Mutations in a minibinder against a Marseilleviridae HIRAN domain-containing protein

The target was a HIRAN domain-containing protein from Marseilleviridae.

Target sequence: MDKVNSLLAKKKFGKAYALLRVGDVVVIQKKGEKFPEEETEIVLSKTEGKLTTFYGSMFGYLPRDTSEILRVVGHEENAEERFGFVLE

Starting binder: QSILILRFVQSGLDYVENNVGSPRFRRRMKRTLRRILRALERGEDEKAAKYSRKLRSLADEYAAEDPSPEVKDIRKKLAKHVRDLLRYVATQ

Predicted structure:
């Protein structure tokens, strides 16, 4: 957690991506918004340099770049089992 | 409890509010979803599962009373929502 957050703060997103894990609970800042908003989401997959996250929608998940992550704030060990239904 | 599953239940509440045209079924489904939400907040997994199965029963009943394509689609979506909730509860 500390190492990933240090890399994110330094904008070393390639290295941060490599250390991020499925189940990491992340705070996202939406880019280009007039008023910046933070949102807690959970990483569900990593594929080809991209992330897929879940934010609680009955119908979906969100594609995310690592550069949208402000910080990692937690980790859920069983996230793939518990929330994998979102990707199906 | 994870904030994400609570948001997931709230997403179901929003769906029912915006898509279930029958006031009777909308009211009953919303009440059931609120009970699911409360049970999850309190860590009462068996109650959450019980109310999830009740929601499925309500969806089935609604489609039996109104077999229109719109209500069949609502039943399908709510059935999936219930299946997902039951899967979540089983992995606690």
């Amino acid at each position: 957690m500390d190492k990933v957050n240090s890399l994110l703060a330094k904008k070393k997103f390639g290295k941060a991506y490599a250390l991020l894990r499925v189940g990491d609970v992340v705070v996202i800042q939406k880019k280009g918004e007039k008023f910046p908003e933070e949102e807690t989401e959970i990483v569900l997959s990593k594929t080809e340099g991209k992330l897929t996250t879940f934010y609680g929608s009955m119908f979906g998940y969100l594609p995310r770049d690592t550069s949208e992550i402000l910080r990692v704030v937690g980790h859920e060990e069983n996230a793939e089992e518990r929330f994998g239904f979102v990707l199906e | 409890q994870s904030i994400l599953i609570l948001r997931f239940v709230q997403s179901g509440l929003d769906y029912v509010e915006n898509n279930v045209g029958s006031p009777r079924f909308r009211r009953r489904m919303k009440r059931t979803l609120r009970r699911i939400l409360r049970a999850l907040e309190r860590g009462e997994d068996e109650k959450a599962a019980k109310y999830s199965r009740k929601l499925r029963s309500l969806a089935d009943e609604y489609a039996a009373e109104d077999p229109s394509p719109e209500v069949k689609d609502i039943r399908k979506k709510l059935a999936k929502h219930v299946r997902d909730l039951l899967r979540y509860v089983a992995t606690q």

However plausible they appear, all structures and binding effects described here were computed, not measured.

1. The first mutant combined L4F and R7Q in the binder's first helix. Leu4 had packed against the target's Ile42, Phe54, Tyr55 and Phe83, while Arg7 had hydrogen-bonded to the target backbone at Thr40 and Tyr55 and rested on Gly56. The mutant was a poorer predicted binder, and the starting sequence remained the working design. No reliable pose emerged, leaving the cause open.

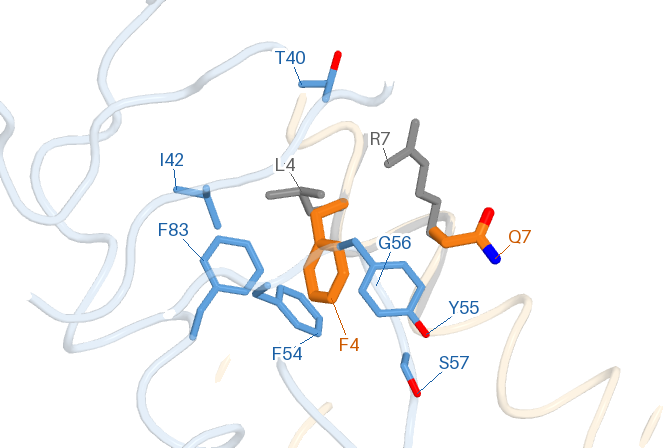
L4F and R7Q overlaid on the earlier pose near target Thr40, Ile42, Phe54 and Tyr55, with old side chains gray, new ones orange and target residues blue. The close-ups each come from a single predicted structure, whose polar contacts are dashed; some don't hold up in repeat predictions, and the text doesn't count them.

2. R7K was joined by F8M and Y88K. Binder Phe8 had lain against target Phe54, Ser57, Met58 and Phe85, sharing a backbone hydrogen bond with Gly56. Tyr88, in the binder's fourth helix, had hydrogen-bonded to target Arg82 and packed against it and Phe83. The predicted effect was negative, and the mutant was dropped. Its placement was uncertain, but removing two aromatic rings may have weakened the hydrophobic packing.

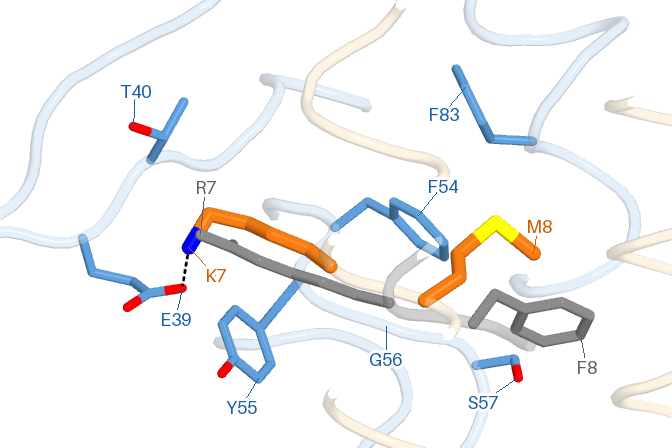
F8M and R7K near target Thr40, Phe54, Tyr55 and Gly56.

3. V82A and D84N both lay in the fourth helix, where Val82 had made no steady target contact and Asp84 had packed against target Phe85. The pair was predicted to be highly advantageous and entered the working design. Binder Ala82 still made no steady contact, and Asn84 kept the same partner, so the contacts did not explain the gain. A neutral amide may suit a hydrophobic neighbor better than a carboxylate does, although neither mutation was tested alone.

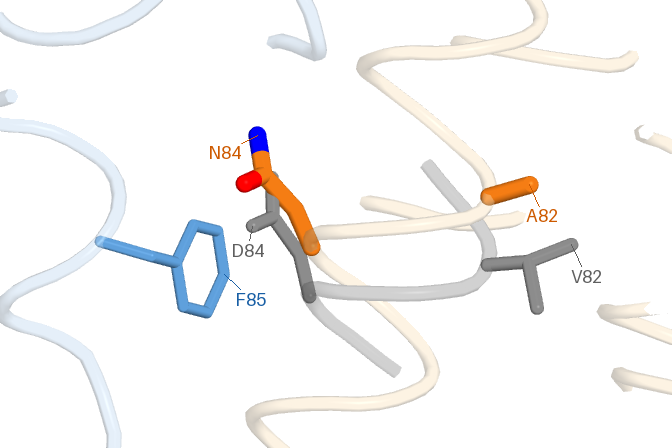
D84N and V82A, shown with target Phe85.

4. R7T and S11L replaced two polar residues in the first helix. In the new working design, Arg7 had bonded to the backbone of target Thr40, and Ser11 had touched target Ser57 and Met58, bonding to the latter's backbone. The mutant was a much poorer predicted binder and was discarded. No dependable pose was found. Threonine probably lacked arginine's reach, and leucine had no hydroxyl to offer.

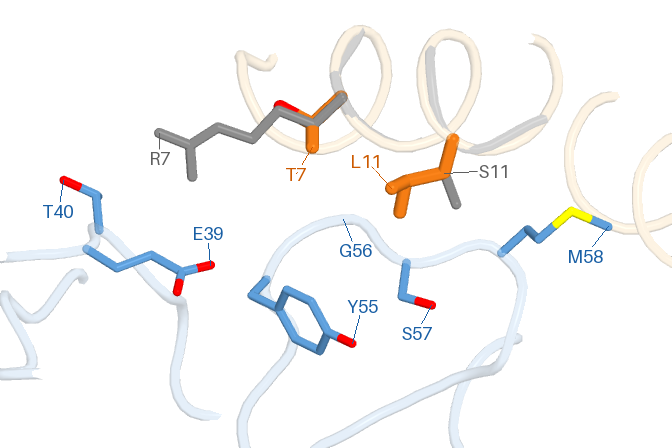
S11L and R7T overlaid on the earlier pose near target Thr40, Ser57 and Met58.

5. Q1L and K80E altered the edges of the interface, where binder Gln1 had only grazed target Arg82 and binder Lys80 had grazed target Glu88. The predicted effect was strongly negative, so neither was kept. Leu1 packed against target Val25, Glu76 and Phe83, but Glu80 found no steady partner, and binder Tyr88 lost its contacts with target Arg82. That loss, or repulsion between the new glutamate and target Glu88, may have outweighed the added packing.

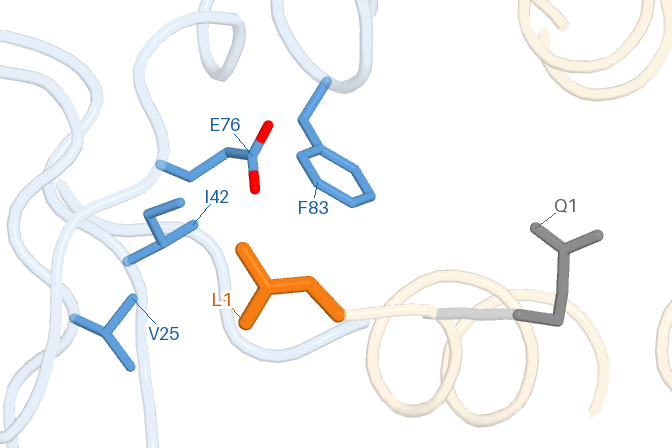
Q1L near target Val25, Glu76 and Phe83, with the old binder overlaid on the new pose.

6. L4I and F8W reshaped the two binder side chains that had flanked target Phe54. Together they were predicted to be very damaging and were not retained. Ile4 kept leucine's partners and added target Glu41, and Trp8 reproduced phenylalanine's contacts. Binder Arg7 and Gln92 gained contacts, while binder Lys77 left target Phe59. These changes did not account for so large a decline, though a β-branched side chain or a bulkier ring may have fitted less well.

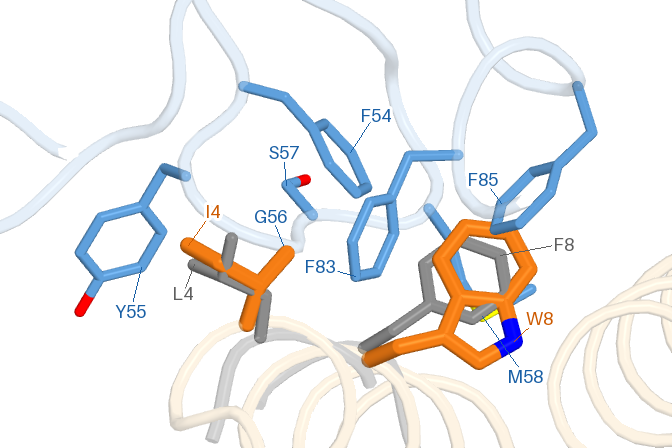
L4I and F8W near target Phe54, Tyr55, Met58, Phe83 and Phe85.

7. R7T returned with S11E and G12A. Binder Arg7 and Ser11 had bonded to the target backbone at Thr40 and Met58, and Gly12 had brushed Met58. The mutant was a far poorer predicted binder and was set aside. It could not be placed reliably. As in mutant 4, both hydrogen-bonding side chains had been replaced, so their separate importance remained unknown.

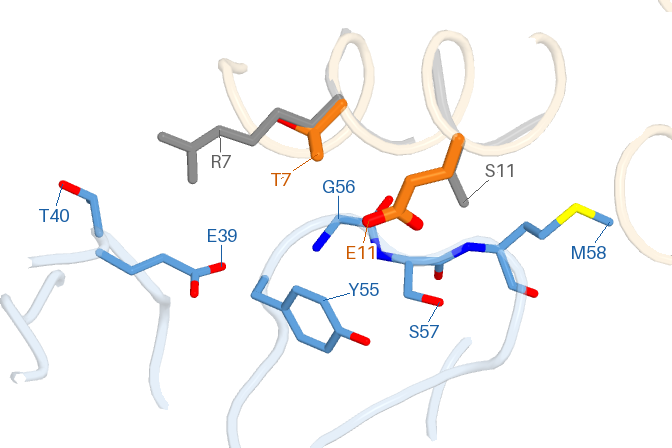
S11E and R7T overlaid on the earlier pose near target Thr40, Ser57 and Met58.

8. K77N, N84H and T91P ran along the fourth helix. The original residues had packed against target Phe59, against Phe85, and against Glu81 and Arg82, respectively. The combination was predicted to be very harmful, and the working design stood. No trustworthy pose was obtained. Proline may have disturbed the end of the helix, and asparagine may have been too short to replace lysine's packing.

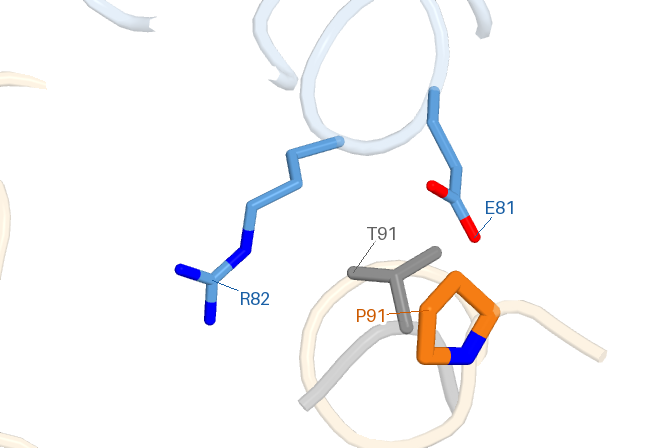
T91P near target Glu81 and Arg82.

9. The next mutant carried R7N, F8E and K80A. Binder Arg7 had bonded to target Thr40, Phe8 had sat among target Phe54, Met58 and Phe85, and Lys80 had scarcely reached target Glu88. The predicted effect was sharply negative, and the mutant was dropped. Although the pose was unresolved, placing a charged carboxylate in a hydrophobic site was a likely liability.

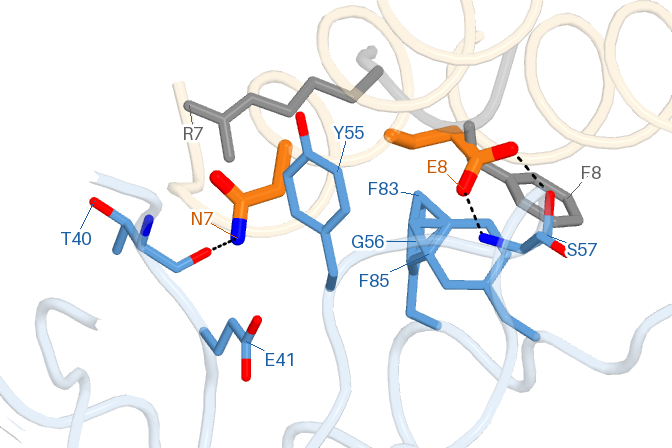
F8E and R7N near target Thr40, Gly56, Ser57 and Phe85.

10. Q1D, L4F and F8Y were introduced together. Binder Gln1 had grazed target Arg82, while Leu4 and Phe8 had covered the hydrophobic surface around target Phe54. The mutant was a much better predicted binder and became the working design. Asp1 made no steady contact, but Phe4 kept leucine's partners and also reached target Val25, Thr40, Glu41 and Glu76. Tyr8 preserved the earlier contacts and added packing on target Gly56. Binder Ser2 bonded to target Glu76 and touched Phe83, and binder Ile5 reached target Phe85. Fuller packing by Phe4 was a plausible reason, but it was not isolated, and L4F had not helped in the setting of mutant 1.

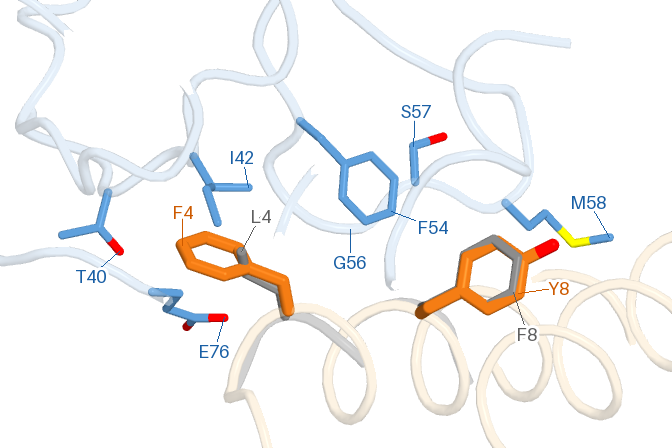
L4F and F8Y near target Thr40, Ile42, Phe54, Gly56 and Glu76.

11. S2R, Y15W and Y88L affected three separate sites. Binder Ser2 had bonded to target Glu76, Tyr15 had packed against target Met58 and Phe59, and Tyr88 had contacted target Arg82, Phe83 and Phe85. The set was predicted to be severely damaging and was rejected. Trp15 and Leu88 kept their packing partners, with Leu88 bonding to target Arg82 through backbone. Arg2, however, made no steady contact, binder Phe4 left target Glu76, and binder Ile5 left target Phe83 and Phe85. The binder's N-terminal end had probably loosened.

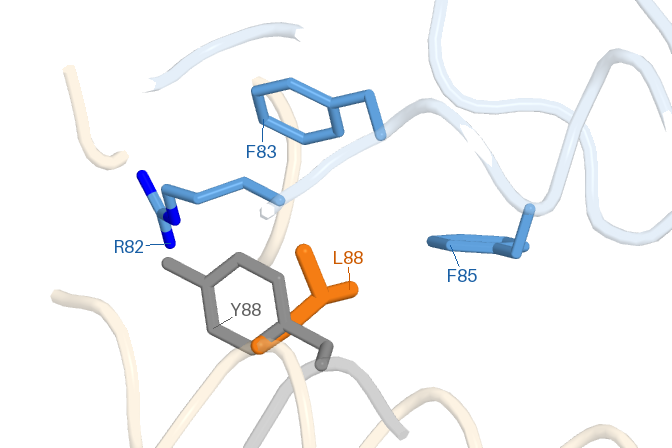
Y88L near target Arg82, Phe83 and Phe85.

12. R7Q was paired with Y8F. Binder Arg7 had bonded to target Thr40 and Tyr55 and packed against the latter, while Tyr8 had contacted target Phe54, Gly56 to Met58, and Phe85. The pair was predicted to be tolerated, with essentially no change, and the working design stayed as it was. Gln7 held only the bond to the target's Tyr55 backbone. Phe8 kept the packing without the backbone bond to target Gly56, and binder Arg87 gained contact with target Phe85. Neither arginine nor the tyrosine hydroxyl therefore seemed essential here. Mutant 1 had the same residues at positions 4, 7 and 8, which suggested that their effect depended on the rest of the binder.

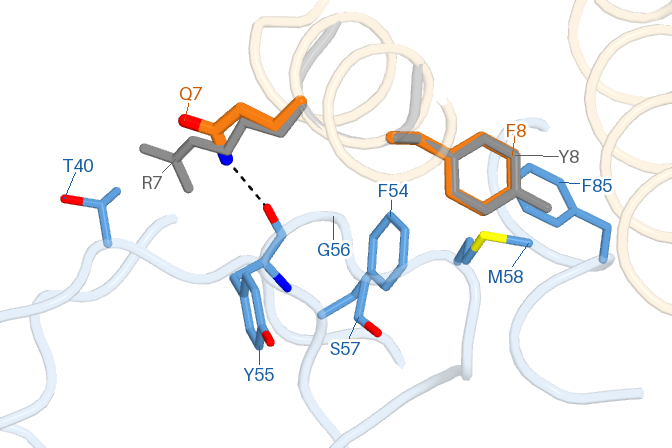
Y8F and R7Q near target Thr40, Phe54, Tyr55, Gly56 and Phe85.

13. F4M, R7Y and T91F followed. Binder Phe4 had filled the site around target Ile42 and Phe54, Arg7 had bonded to target Thr40 and Tyr55, and Thr91 had touched target Glu81 and Arg82. The result was a much poorer predicted binder and was not pursued. No reliable pose formed. Flexible methionine may have been a weak substitute for the ring, or the new aromatic residues may have crowded their polar neighbors.

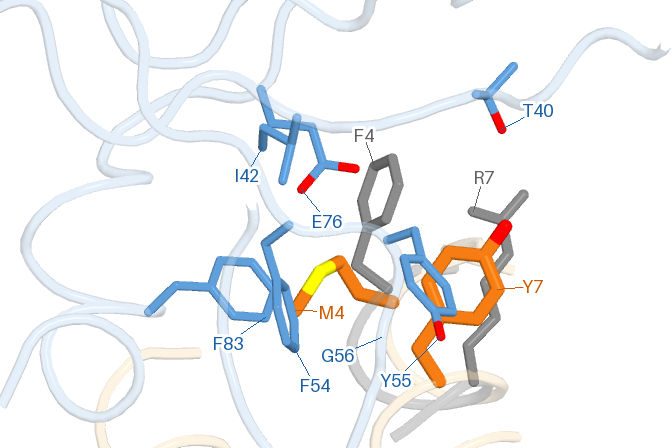
F4M and R7Y overlaid on the earlier pose near target Thr40, Ile42, Phe54 and Tyr55.

14. F4L restored the original leucine in place of the broadly packed binder Phe4, while R87I removed a salt bridge to target Glu88. The predicted effect was strongly negative, and both were discarded. Leu4 reached only target Ile42, Phe54, Tyr55 and Phe83, and the binder's Ser2, Ile5 and Arg7 each lost a contact. Ile87 packed against target Phe85, binder Arg83 took over the salt bridge, and binder Gln92 bonded to target Arg82. Because the bridge was replaced, reduced packing at position 4 seemed the likelier cause.

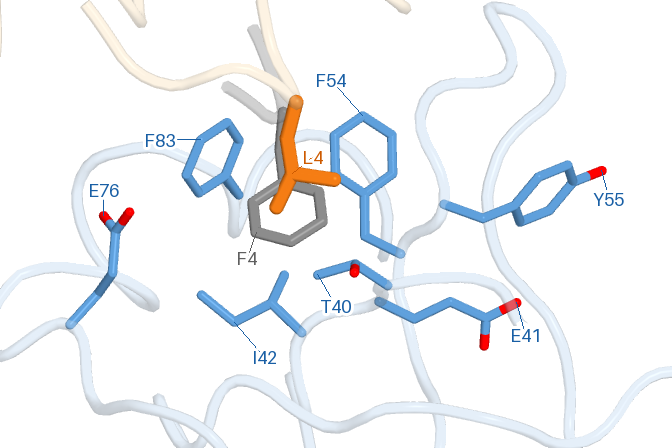
F4L near target Thr40, Ile42, Phe54, Glu76 and Phe83.

15. R7A and Y8M replaced the neighboring binder residues that had bonded to target Thr40 and Tyr55 and packed around target Gly56. They were predicted to be very harmful and were not kept. The pose was uncertain. Alanine could make no side-chain hydrogen bond, and methionine, as in mutant 2, lacked the flat ring that this site appeared to favor.

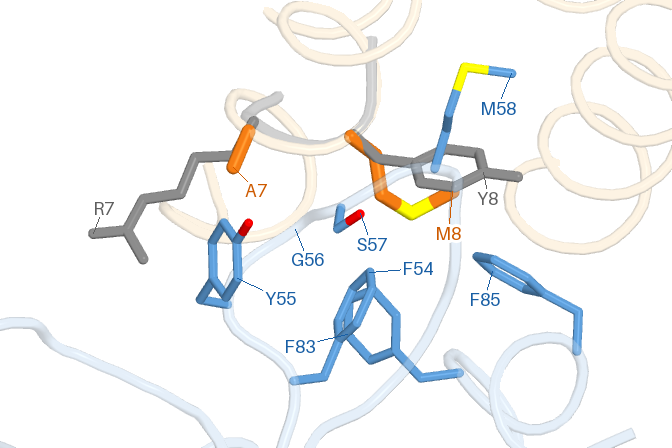
Y8M and R7A overlaid on the earlier pose near target Phe54, Tyr55, Gly56 and Met58.

16. I5Y and Y8Q changed residues one helical turn apart. Binder Ile5 had packed against target Phe83 and Phe85, and Tyr8 had shared the Phe85 contact. This mutant was a far poorer predicted binder, leaving the working design unchanged. Its position on the target was unresolved. Glutamine probably supplied too little hydrophobic surface, and a ring at position 5 evidently did not compensate.

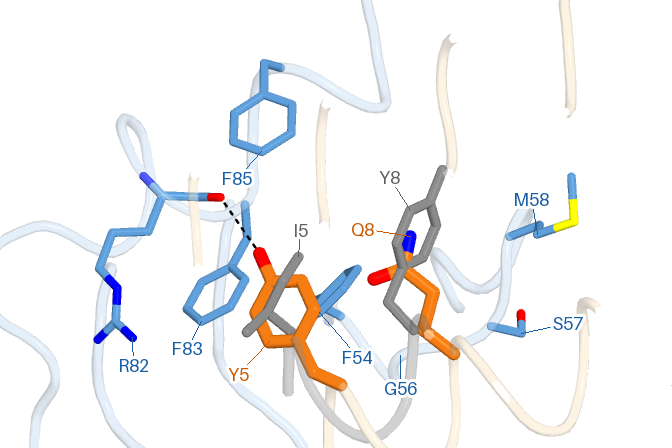
Y8Q and I5Y near target Phe54, Met58, Phe83 and Phe85.

17. F4H was combined with S11L and H81M. Binder Phe4 had spanned the site around target Phe54, while Ser11 and His81 had both touched target Met58. The mutations were predicted to be highly damaging and were dropped. His4 reached only target Thr40, Ile42 and Phe54. Leu11 added packing on target Tyr55 but lost serine's hydrogen bond, and Met81 stayed on target Met58. Binder Tyr8 and Lys76 gained contacts, whereas Ser2 and Ile5 lost theirs with target Glu76, Phe83 and Phe85. The smaller, more polar ring may have anchored the helix less well.

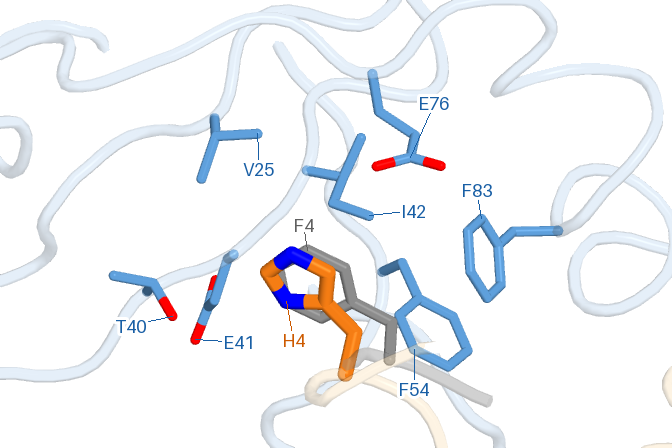
F4H near target Thr40, Ile42, Phe54 and Phe83.

18. Y8H came with G12E and N84V. Binder Tyr8 had packed between target Phe54 and Phe85, Gly12 had brushed target Met58, and Asn84 had rested on target Phe85. The predicted effect was markedly negative, and none was adopted. His8 hydrogen-bonded to the backbone of target Gly56 but packed only against Met58. Glu12 also touched target Met58, and Val84 kept its predecessor's partner. New hydrogen bonds from binder His81 and Gln92 apparently could not offset the lost aromatic packing and the reduced contacts of Ser2, Ile5 and Arg7.

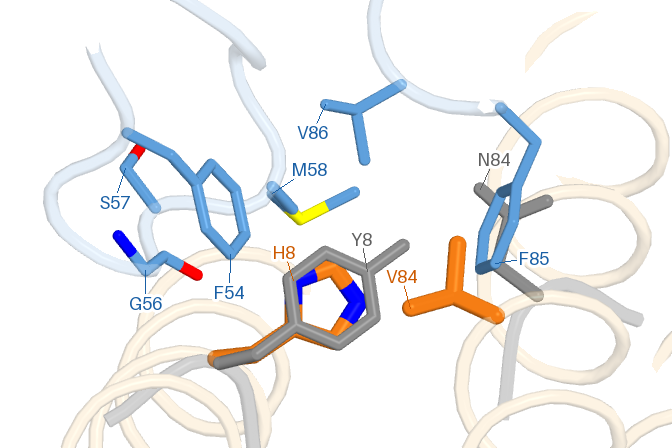
Y8H and N84V near target Phe54, Gly56, Met58 and Phe85.

19. F4Y, R7Q and G12S all lay in the first helix. Binder Phe4 and Arg7 had both contacted target Thr40 and Tyr55, and Gly12 had grazed target Met58. The mutant was a much poorer predicted binder and was not retained. Tyr4 gained a hydrogen bond to target Thr40 but lost Val25 and Glu41, and Gln7 bonded only to the target's Tyr55 backbone. Ser12 made little contact, while binder Ser11 stopped packing against target Met58. Since R7Q had been tolerated in mutant 12, the added hydroxyl at position 4 or 12 was the more likely problem.

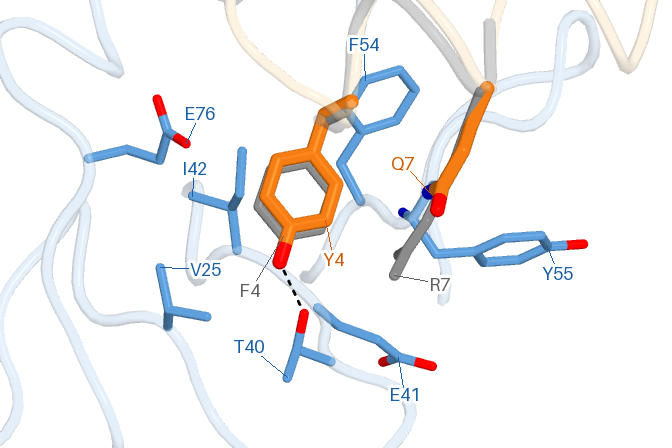
F4Y and R7Q near target Val25, Thr40, Glu41 and Tyr55.

The best design overall was mutant 10, which carried Q1D, L4F, F8Y, V82A and D84N. It was a far better predicted binder than the start, with a confidently modelled interface.

Final binder: DSIFILRYVQSGLDYVENNVGSPRFRRRMKRTLRRILRALERGEDEKAAKYSRKLRSLADEYAAEDPSPEVKDIRKKLAKHARNLLRYVATQ

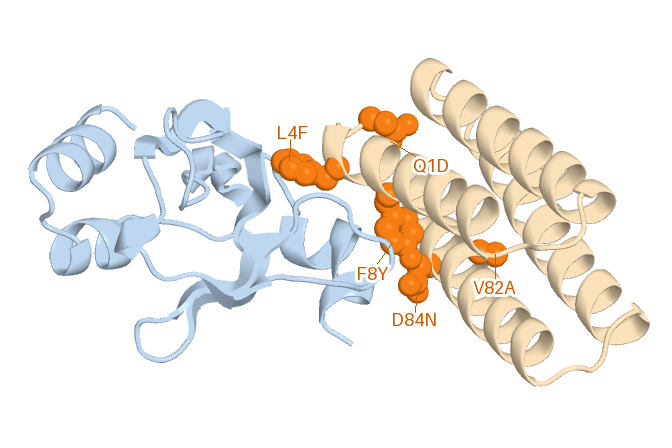
The final complex, with the target pale blue, the binder pale orange and side chains that differ from the start as orange spheres.

The predictions favored two aromatic anchors in the binder's first helix: phenylalanine at position 4, against target Ile42, Phe54, Tyr55 and Phe83, and tyrosine or phenylalanine at position 8, against target Phe54, Met58 and Phe85. Around them, they favored Ser2 bonding to target Glu76, hydrophobic Ile5 on target Phe83 and Phe85, a long hydrogen-bond donor at position 7, and small, polar Ser11 at the target's Met58 backbone. Binder Tyr15 and Lys77 covered target Phe59. In the fourth helix, the favored arrangement combined Ala82, neutral Asn84 on target Phe85, Arg87 facing target Glu88, and Tyr88 on target Arg82 and Phe83.

Most mutations were assessed only in combination. With that caveat, the predictions argued against smaller or more polar residues at position 4, against histidine, tryptophan or non-aromatic residues at position 8, and against short side chains at position 7, proline at 91 or an acid at 80. Extra peripheral contacts did not rescue designs in which the two anchors packed less fully.